Reading a nanobody interface on chorismate mutase

The target is chorismate mutase from Paracoccus subflavus, an enzyme of aromatic amino acid biosynthesis. The site spans two helical stretches and the loop between them.

Target sequence: MNTLRAHIDALDEQVIGLLAQRHALIARAAQIKKQIGLPARIDDRVEEVVANAGRHAALRGLDRTLIENIWRQLVEAAIAQEDRYLNGDRP

Starting nanobody: DVQLVESGGGLVQPGGSLRLSCAASGDISRALFLGWYRQAPGKQRELVATIDDDGFIYYADSVKGRFTISRDNAKNTVYLQMNSLRPEDTAVYYCNAFFLINIFKNVSYWGQGTLVTVSS

Co-folded model of the target and the binder:
């Protein structure tokens, strides 16, 4: 069990590393959205991103509903991050 | 280098239609975003519509359901079909092509604009 747990822990660290890369790219995406004039939230795009993650989950034998729920939380956090950048000027 | 030339503007009555064209001198097939913007007198330039490199389309709320952006890669051209025009649509319309050189560097090209006037 210790060897198996150590492998899982290593994978979890890799997943966190990938999430950190995703976070940095979201910061760049916010800069581009500000230049273009796009809002942080585009509802059709949100649903497309979540559905795409669900399709990848299904192809790999993962629970589609679970992965879509996780991805929806990630997308909402990304929108909040982008909103803070786009709305850097307070009322 | 990309040069953009808008055409199709003019005077039209409320409820009318116009089709704007944006002809490009350079290849726009790899643009991250192709878009139409407008600037009414005394107002800031605002985004009207974009189409990204995946084909995803965004419309400003003020034009959604009335305007349609499209592209013809063979003609290297972007279009804006404008239906059910209103006086508040009166503006100079600009075409834009936005390129991502790498993750950190971008370049944007603008046309000179075409005037659309919606008046009785």
């Amino acid at each position: 069990m210790n060897t198996l747990r150590a492998h899982i822990d290593a994978l979890d660290e890799q997943v966190i590393g990938l999430l950190a890369q995703r976070h940095a790219l979201i910061a760049r995406a916010a800069q581009i959205k500000k230049q273009i004039g796009l809002p942080a939230r585009i509802d059709d795009r949100v649903e497309e991103v979540v559905a795409n993650a669900g399709r990848h989950a299904a192809l790999r034998g993962l629970d589609r509903t679970l992965i879509e729920n996780i991805w929806r939380q990630l997308v909402e956090a990304a929108i909040a991050q982008e909103d803070r950048y786009l709305n850097g000027d307070r009322p | 280098d990309v040069q953009l030339v808008e055409s199709g503007g003019g005077l039209v009555q409320p409820g009318g239609s116009l089709r704007l064209s944006c002809a490009a001198s350079g290849d726009i097939s790899r643009a991250l975003f192709l878009g139409w913007y407008r600037q009414a007198p005394g107002k800031q330039r605002e985004l009207v519509a974009t189409i990204d490199d995946d084909g995803f389309i965004y419309y400003a709320d003020s034009v959604k359901g009335r305007f349609t952006i499209s592209r013809d890669n063979a003609k290297n051209t972007v279009y804006l079909q404008m239906n059910s025009l209103r006086p508040e649509d009166t503006a100079v319309y600009y075409c834009n092509a936005f390129f991502l050189i790498n993750i950190f560097k971008n370049v944007s090209y603008w046309g000179q604009g075409t005037l659309v006037t919606v008046s009785s």

The site offers nonpolar side chains (L25, I32, I36, L38, P39, I42) and polar or charged ones (R28, Q35, D44, R45, E48). Numbering is sequential along each chain, with no antibody scheme. Names like I32 denote target residues, while "position" always refers to the binder. All structures and binding effects here are computed, not measured. Each variant is built on, and compared with, the baseline, the best design so far.

We begin with F to I at position 98, in CDR3, where the phenylalanine packs against the target's I32, Q35 and I36. The predicted interaction is weakened, and the baseline stands. No reliable pose emerges; perhaps isoleucine cannot cover the helix face as the ring does.

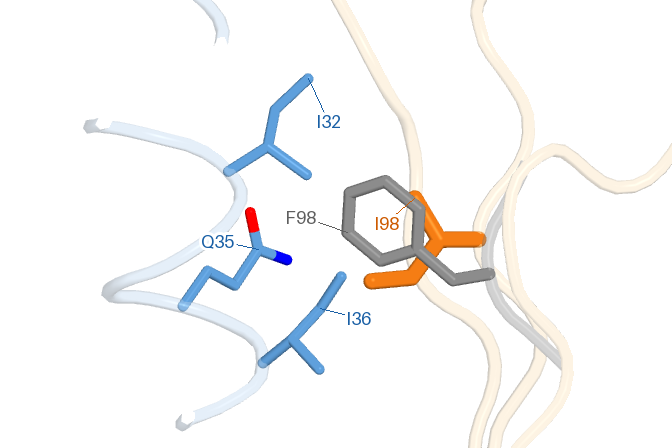
F to I at position 98 near I32, Q35 and I36, with the old side chain gray, the new one orange and target residues blue. Throughout, dashed lines are the polar contacts of just the one model drawn; the text counts only contacts that most of the models share.

The next variant combines L to V at position 32, Y to D at 58 and L to I at 100. The first leucine contacts I32, the tyrosine covers L38, P39 and I42, and the second leucine grazes R28 and I32. Calculations indicate that the set strongly disfavors complex formation, and it is dropped. The pose is uncertain. Aspartate against a nonpolar loop is a plausible culprit, though it is not isolated.

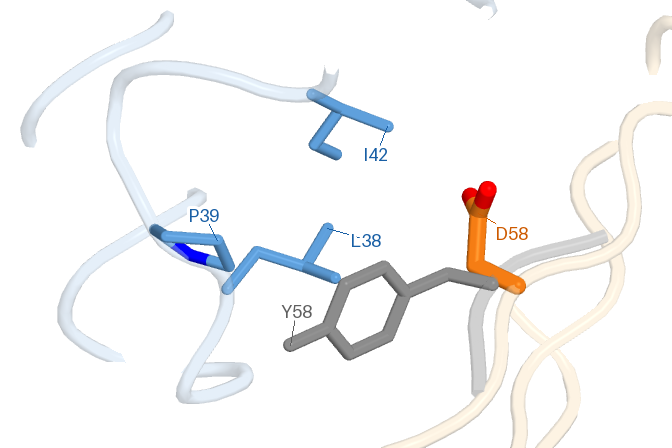
Y to D at position 58, laid onto the baseline pose, with L38, P39 and I42.

In CDR2, consider D to Q at position 54 and F to Q at 56. The aspartate forms a salt bridge with R45, and the phenylalanine lies against I42, D44 and R45. The pair is predicted to be highly detrimental to binding and is discarded. With no dependable pose, the contacts cannot tell us why.

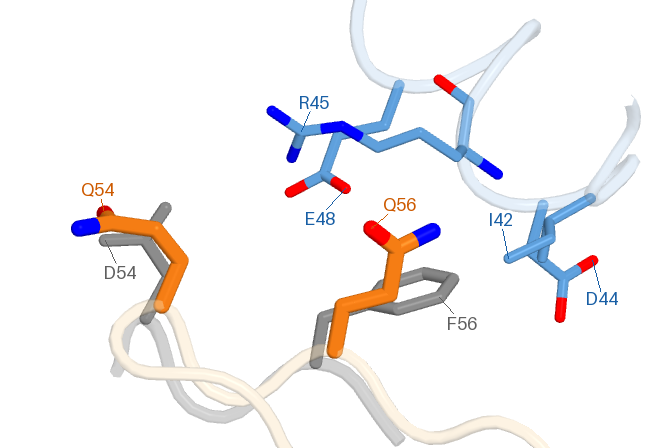
F to Q at position 56 and D to Q at 54, with I42, D44, R45 and E48.

Now take F to R at position 33, F to G at 98 and F to W at 104. The first ring contacts I32, I36 and L38, the second I32, Q35 and I36, and the third only brushes R28. The modelled interface is far less stable, so the baseline stays. No clear pose results, possibly because two rings leave the nonpolar patch and a charge arrives.

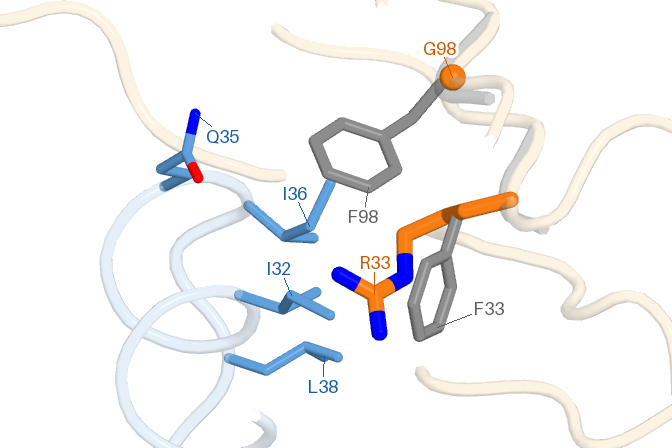
F to R at position 33 and F to G at 98, laid onto the baseline pose, with I32, Q35, I36 and L38.

Another variant makes Y to F at position 58, I to F at 103 and F to S at 104. The tyrosine covers the target loop, the isoleucine touches L25 and hydrogen-bonds to R28 through its backbone, and the phenylalanine brushes R28. The predicted interaction is preserved, and the baseline is unchanged. Position 58 keeps its contacts, suggesting its hydroxyl is dispensable. Position 103 adds packing on R28, while position 106 loses a hydrogen bond to it.

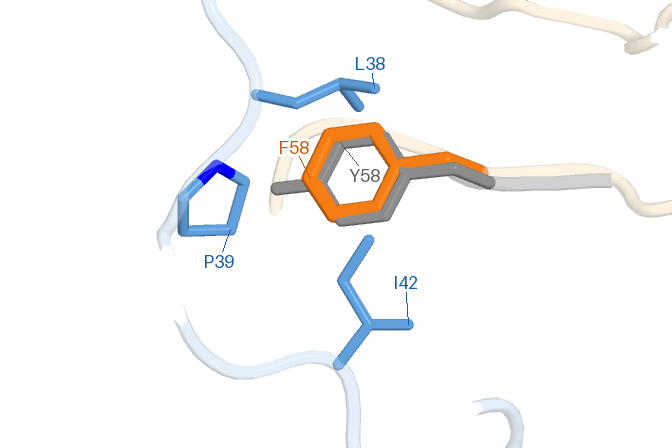
Y to F at position 58, with L38, P39 and I42.

Next come Y to E at position 58, F to W at 104 and N to A at 106. These replace the ring on the loop, a glancing contact with R28 and a hydrogen bond to R28. Calculations indicate that they strongly disfavor the complex, and none is kept. No trustworthy pose is found. Acid at position 58 is again suspect, but again has company.

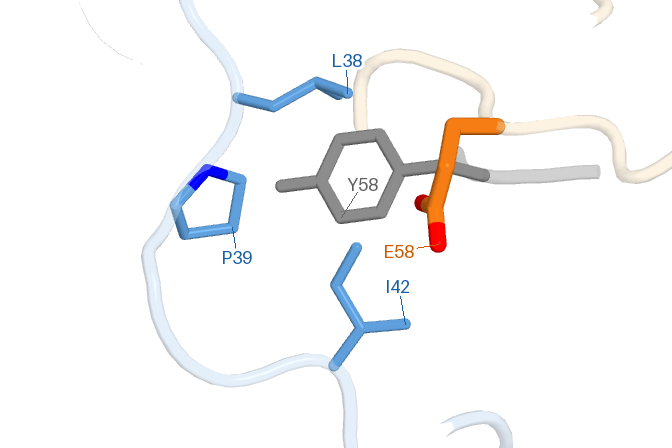
Y to E at position 58, with L38, P39 and I42.

Y to W at position 58, made alone, enlarges the ring over L38, P39 and I42. It is predicted to be neutral for binding and is not adopted. Tryptophan touches the same residues, so this surface seems to accept different aromatics.

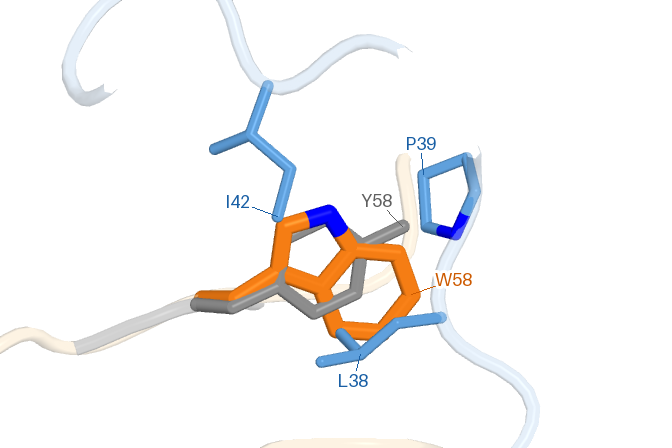
Y to W at position 58, with L38, P39 and I42.

We turn to D to T at position 54 and I to R at 57. The aspartate pairs with R45, while the isoleucine has no consistent target contact. The modelled interface is more stable, and this becomes the baseline. Threonine hardly reaches R45 and arginine finds no steady partner, so the contacts do not explain the gain. The salt bridge is apparently expendable.

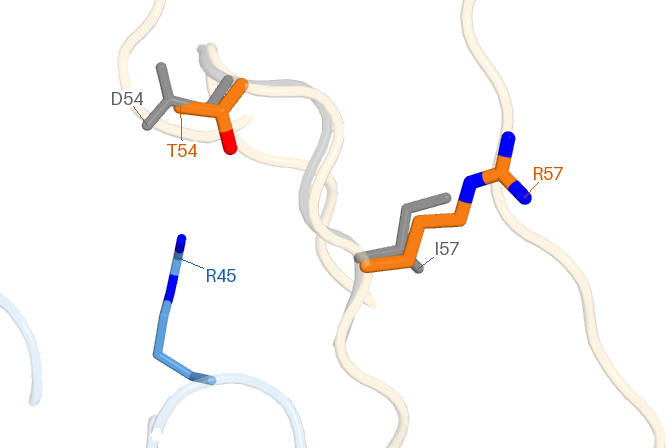
D to T at position 54 and I to R at 57, with R45.

The following variant has F to Y at position 33, F to A at 56 and Y to W at 58. The old rings contact, respectively, I36 and L38; I42, D44 and R45; and L38, P39 and I42. The predicted interaction is strengthened, and all three are carried forward. Positions 33 and 58 keep their partners, while alanine gives up I42. Position 50 now packs on L38, threonine 54 hydrogen-bonds to E48, and aspartate 52 comes near that like charge. Position 37 loses packing on I36, and position 106 its bond to R28. The smaller residue at 56 may let CDR2 settle differently, but credit cannot be assigned.

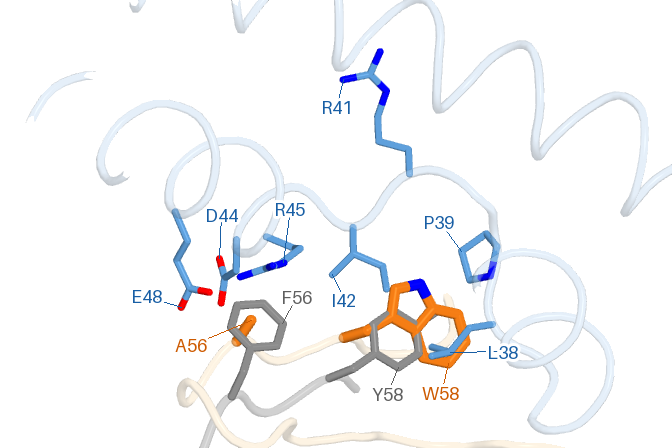
Y to W at position 58 and F to A at 56, with L38, P39, I42, D44, R45 and E48.

In CDR3, take L to M at position 100 and F to N at 104. The leucine rests on I32, and the backbone at 104 hydrogen-bonds to R28. Calculations indicate a neutral effect on complex formation, so the baseline holds. Methionine still meets I32, probably doing leucine's job, while asparagine only skims R28.

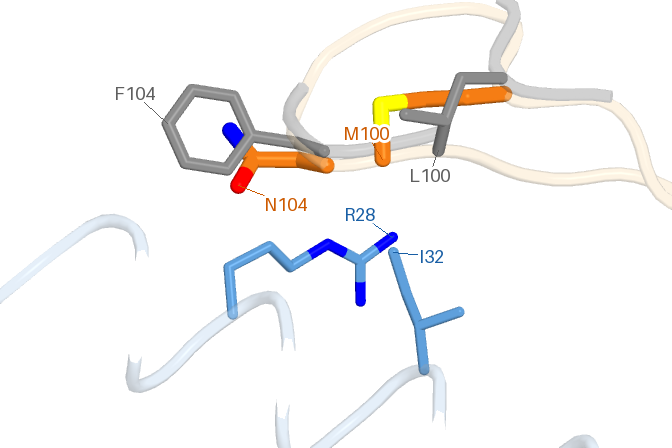
L to M at position 100 and F to N at 104, with R28 and I32.

L to Y at position 32, in CDR1, replaces a leucine lying against the target's I32. It is predicted to be beneficial for binding and joins the baseline. The new tyrosine keeps that contact, and its neighbor at position 33 now reaches I32 too. This isolated gain likely reflects fuller aromatic cover of the isoleucine.

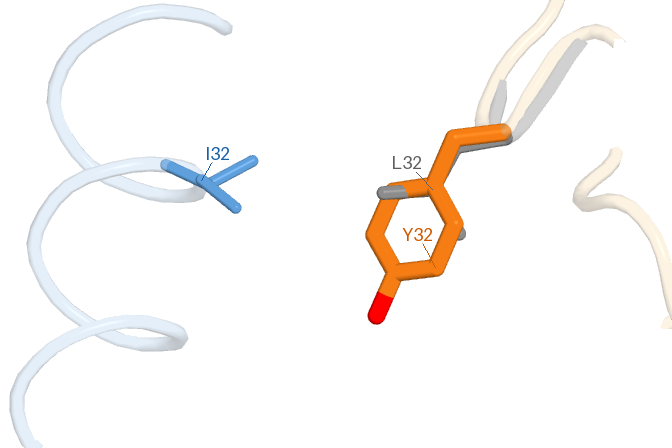
L to Y at position 32, with the target's I32.

Then come A to S at position 56, W to Y at 58 and K to R at 105. The alanine contacts D44 and R45, the tryptophan covers the loop, and the lysine grazes R28. The modelled interface is less stable, and the variant is set aside. Serine bonds to E48 but leaves R45, tyrosine misses I42, and arginine still only grazes R28. Positions 47 and 50 lose I36 and L38, respectively. The lost packing may outweigh the new bond.

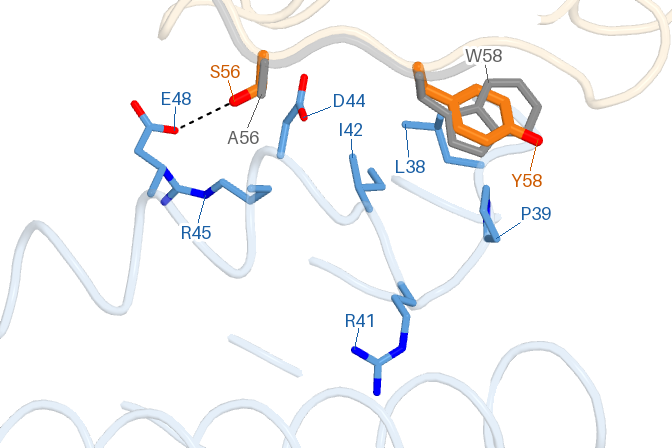
W to Y at position 58 and A to S at 56, with L38, P39, I42, D44, R45 and E48.

Consider T to N at position 50, F to L at 98 and L to H at 100. The threonine touches L38, the phenylalanine I32 and I36, and the leucine I32. The predicted interaction is weakened, and the baseline remains. Asparagine retains L38, but the new leucine misses I36 and histidine scarcely meets I32. Positions 32 and 47 also lose contact with these isoleucines, so thinner nonpolar cover is the likely cause.

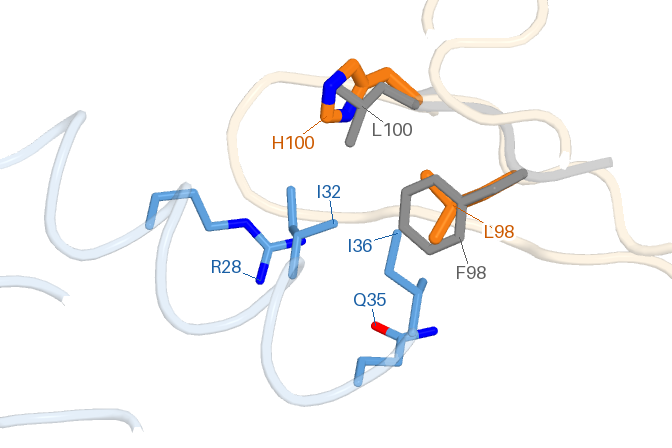
F to L at position 98 and L to H at 100, with R28, I32, Q35 and I36.

T to R at position 50 changes only the threonine beside L38. Calculations indicate that it strongly disfavors complex formation, and it is rejected. No credible pose remains. A long, charged side chain probably fits poorly in this nonpolar spot.

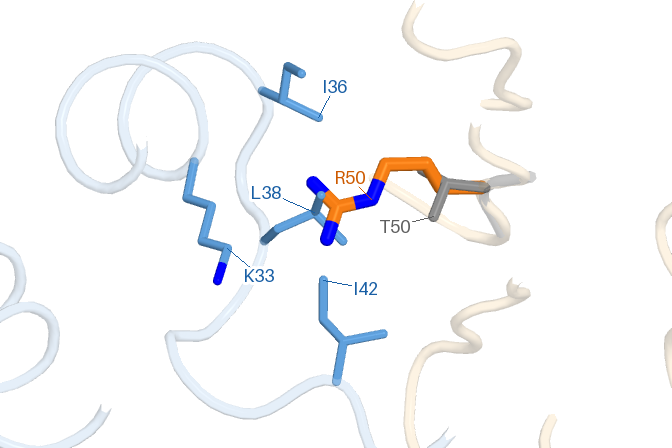
T to R at position 50, laid onto the baseline pose, with K33, I36, L38 and I42.

Next are T to G at position 54, where threonine bonds to E48, and W to Y at 58, where tryptophan covers the loop. The pair is predicted to be neutral and is not retained. Glycine loses the bond and tyrosine loses I42, but arginine 57 of the binder gains a salt bridge with D44, which may compensate.

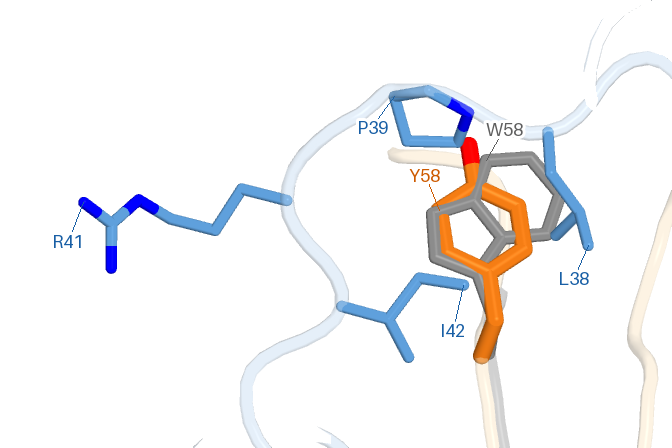
W to Y at position 58, with L38, P39, R41 and I42.

Now take D to S at position 52, K to T at 105 and N to E at 106. The aspartate sits near E48, the lysine grazes R28, and the asparagine hydrogen-bonds to Q35. The modelled interface is more stable, giving a new baseline. Serine has no steady contact, and threonine still grazes R28. Glutamate forms a salt bridge with R28 while bonding to and packing on Q35. Better charge matching at both ends of the site is a likely reason, though no substitution is isolated.

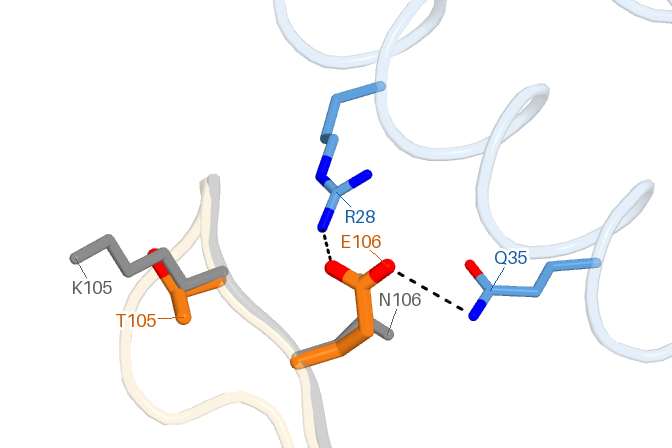
N to E at position 106 and K to T at 105, with R28 and Q35.

Consider also Y to S at position 33, T to N at 50 and L to M at 100. The tyrosine contacts I36 and L38, the threonine L38, and the leucine I32. The predicted interaction is greatly weakened, and the baseline stands. The pose is unresolved. Methionine was tolerated earlier, so suspicion falls on the lost ring and perhaps the asparagine.

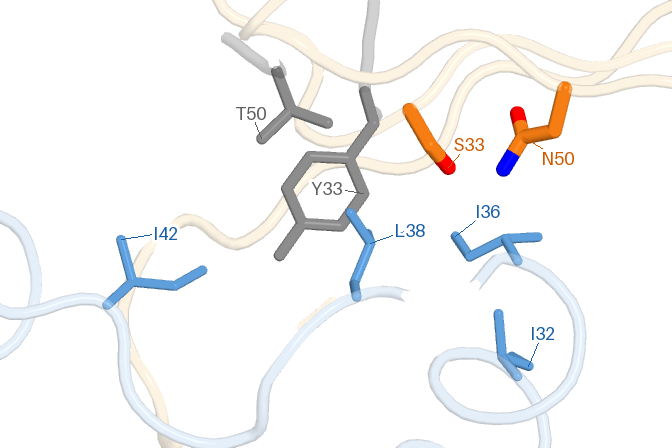
Y to S at position 33 and T to N at 50, with I32, I36, L38 and I42.

The best design carries tyrosines at positions 32 and 33, serine at 52, threonine at 54, alanine at 56, arginine at 57, tryptophan at 58, threonine at 105 and glutamate at 106. Its interface is confidently modelled, and it is predicted to bind far better than the start.

Final nanobody: DVQLVESGGGLVQPGGSLRLSCAASGDISRAYYLGWYRQAPGKQRELVATISDTGARWYADSVKGRFTISRDNAKNTVYLQMNSLRPEDTAVYYCNAFFLINIFTEVSYWGQGTLVTVSS

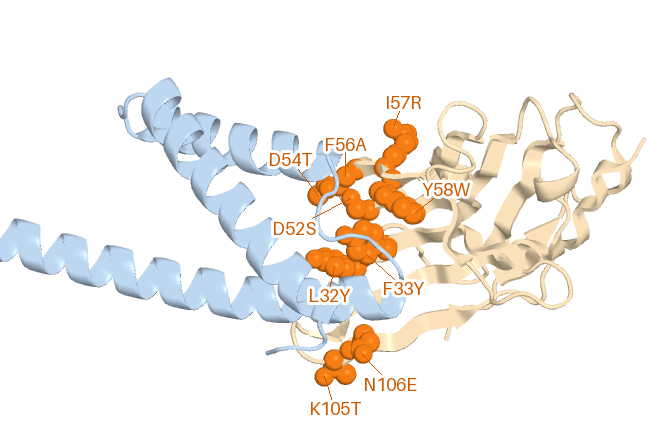
The final complex, with the target pale blue, the binder pale orange and side chains that differ from the start as orange spheres.

For this target, the predictions favor broad nonpolar cover of I32, I36 and the L38 to I42 loop. That means aromatics at binder positions 32, 33, 58 and 98, leucine or methionine at 100, and a compact threonine at 50, supported by framework tyrosine 37 and leucine 47. At the edges, the favored design places glutamate 106 against R28 and Q35, backbone hydrogen bonds from 103 and 104 to R28 and from 57 to D44, and small uncharged residues at 52, 54 and 56, though these preferences rest on combined substitutions. The predictions argue most directly against arginine at 50 and isoleucine at 98. Less directly, they warn against acids at 58, losing the ring at 33, and leaving a negative charge beside E48.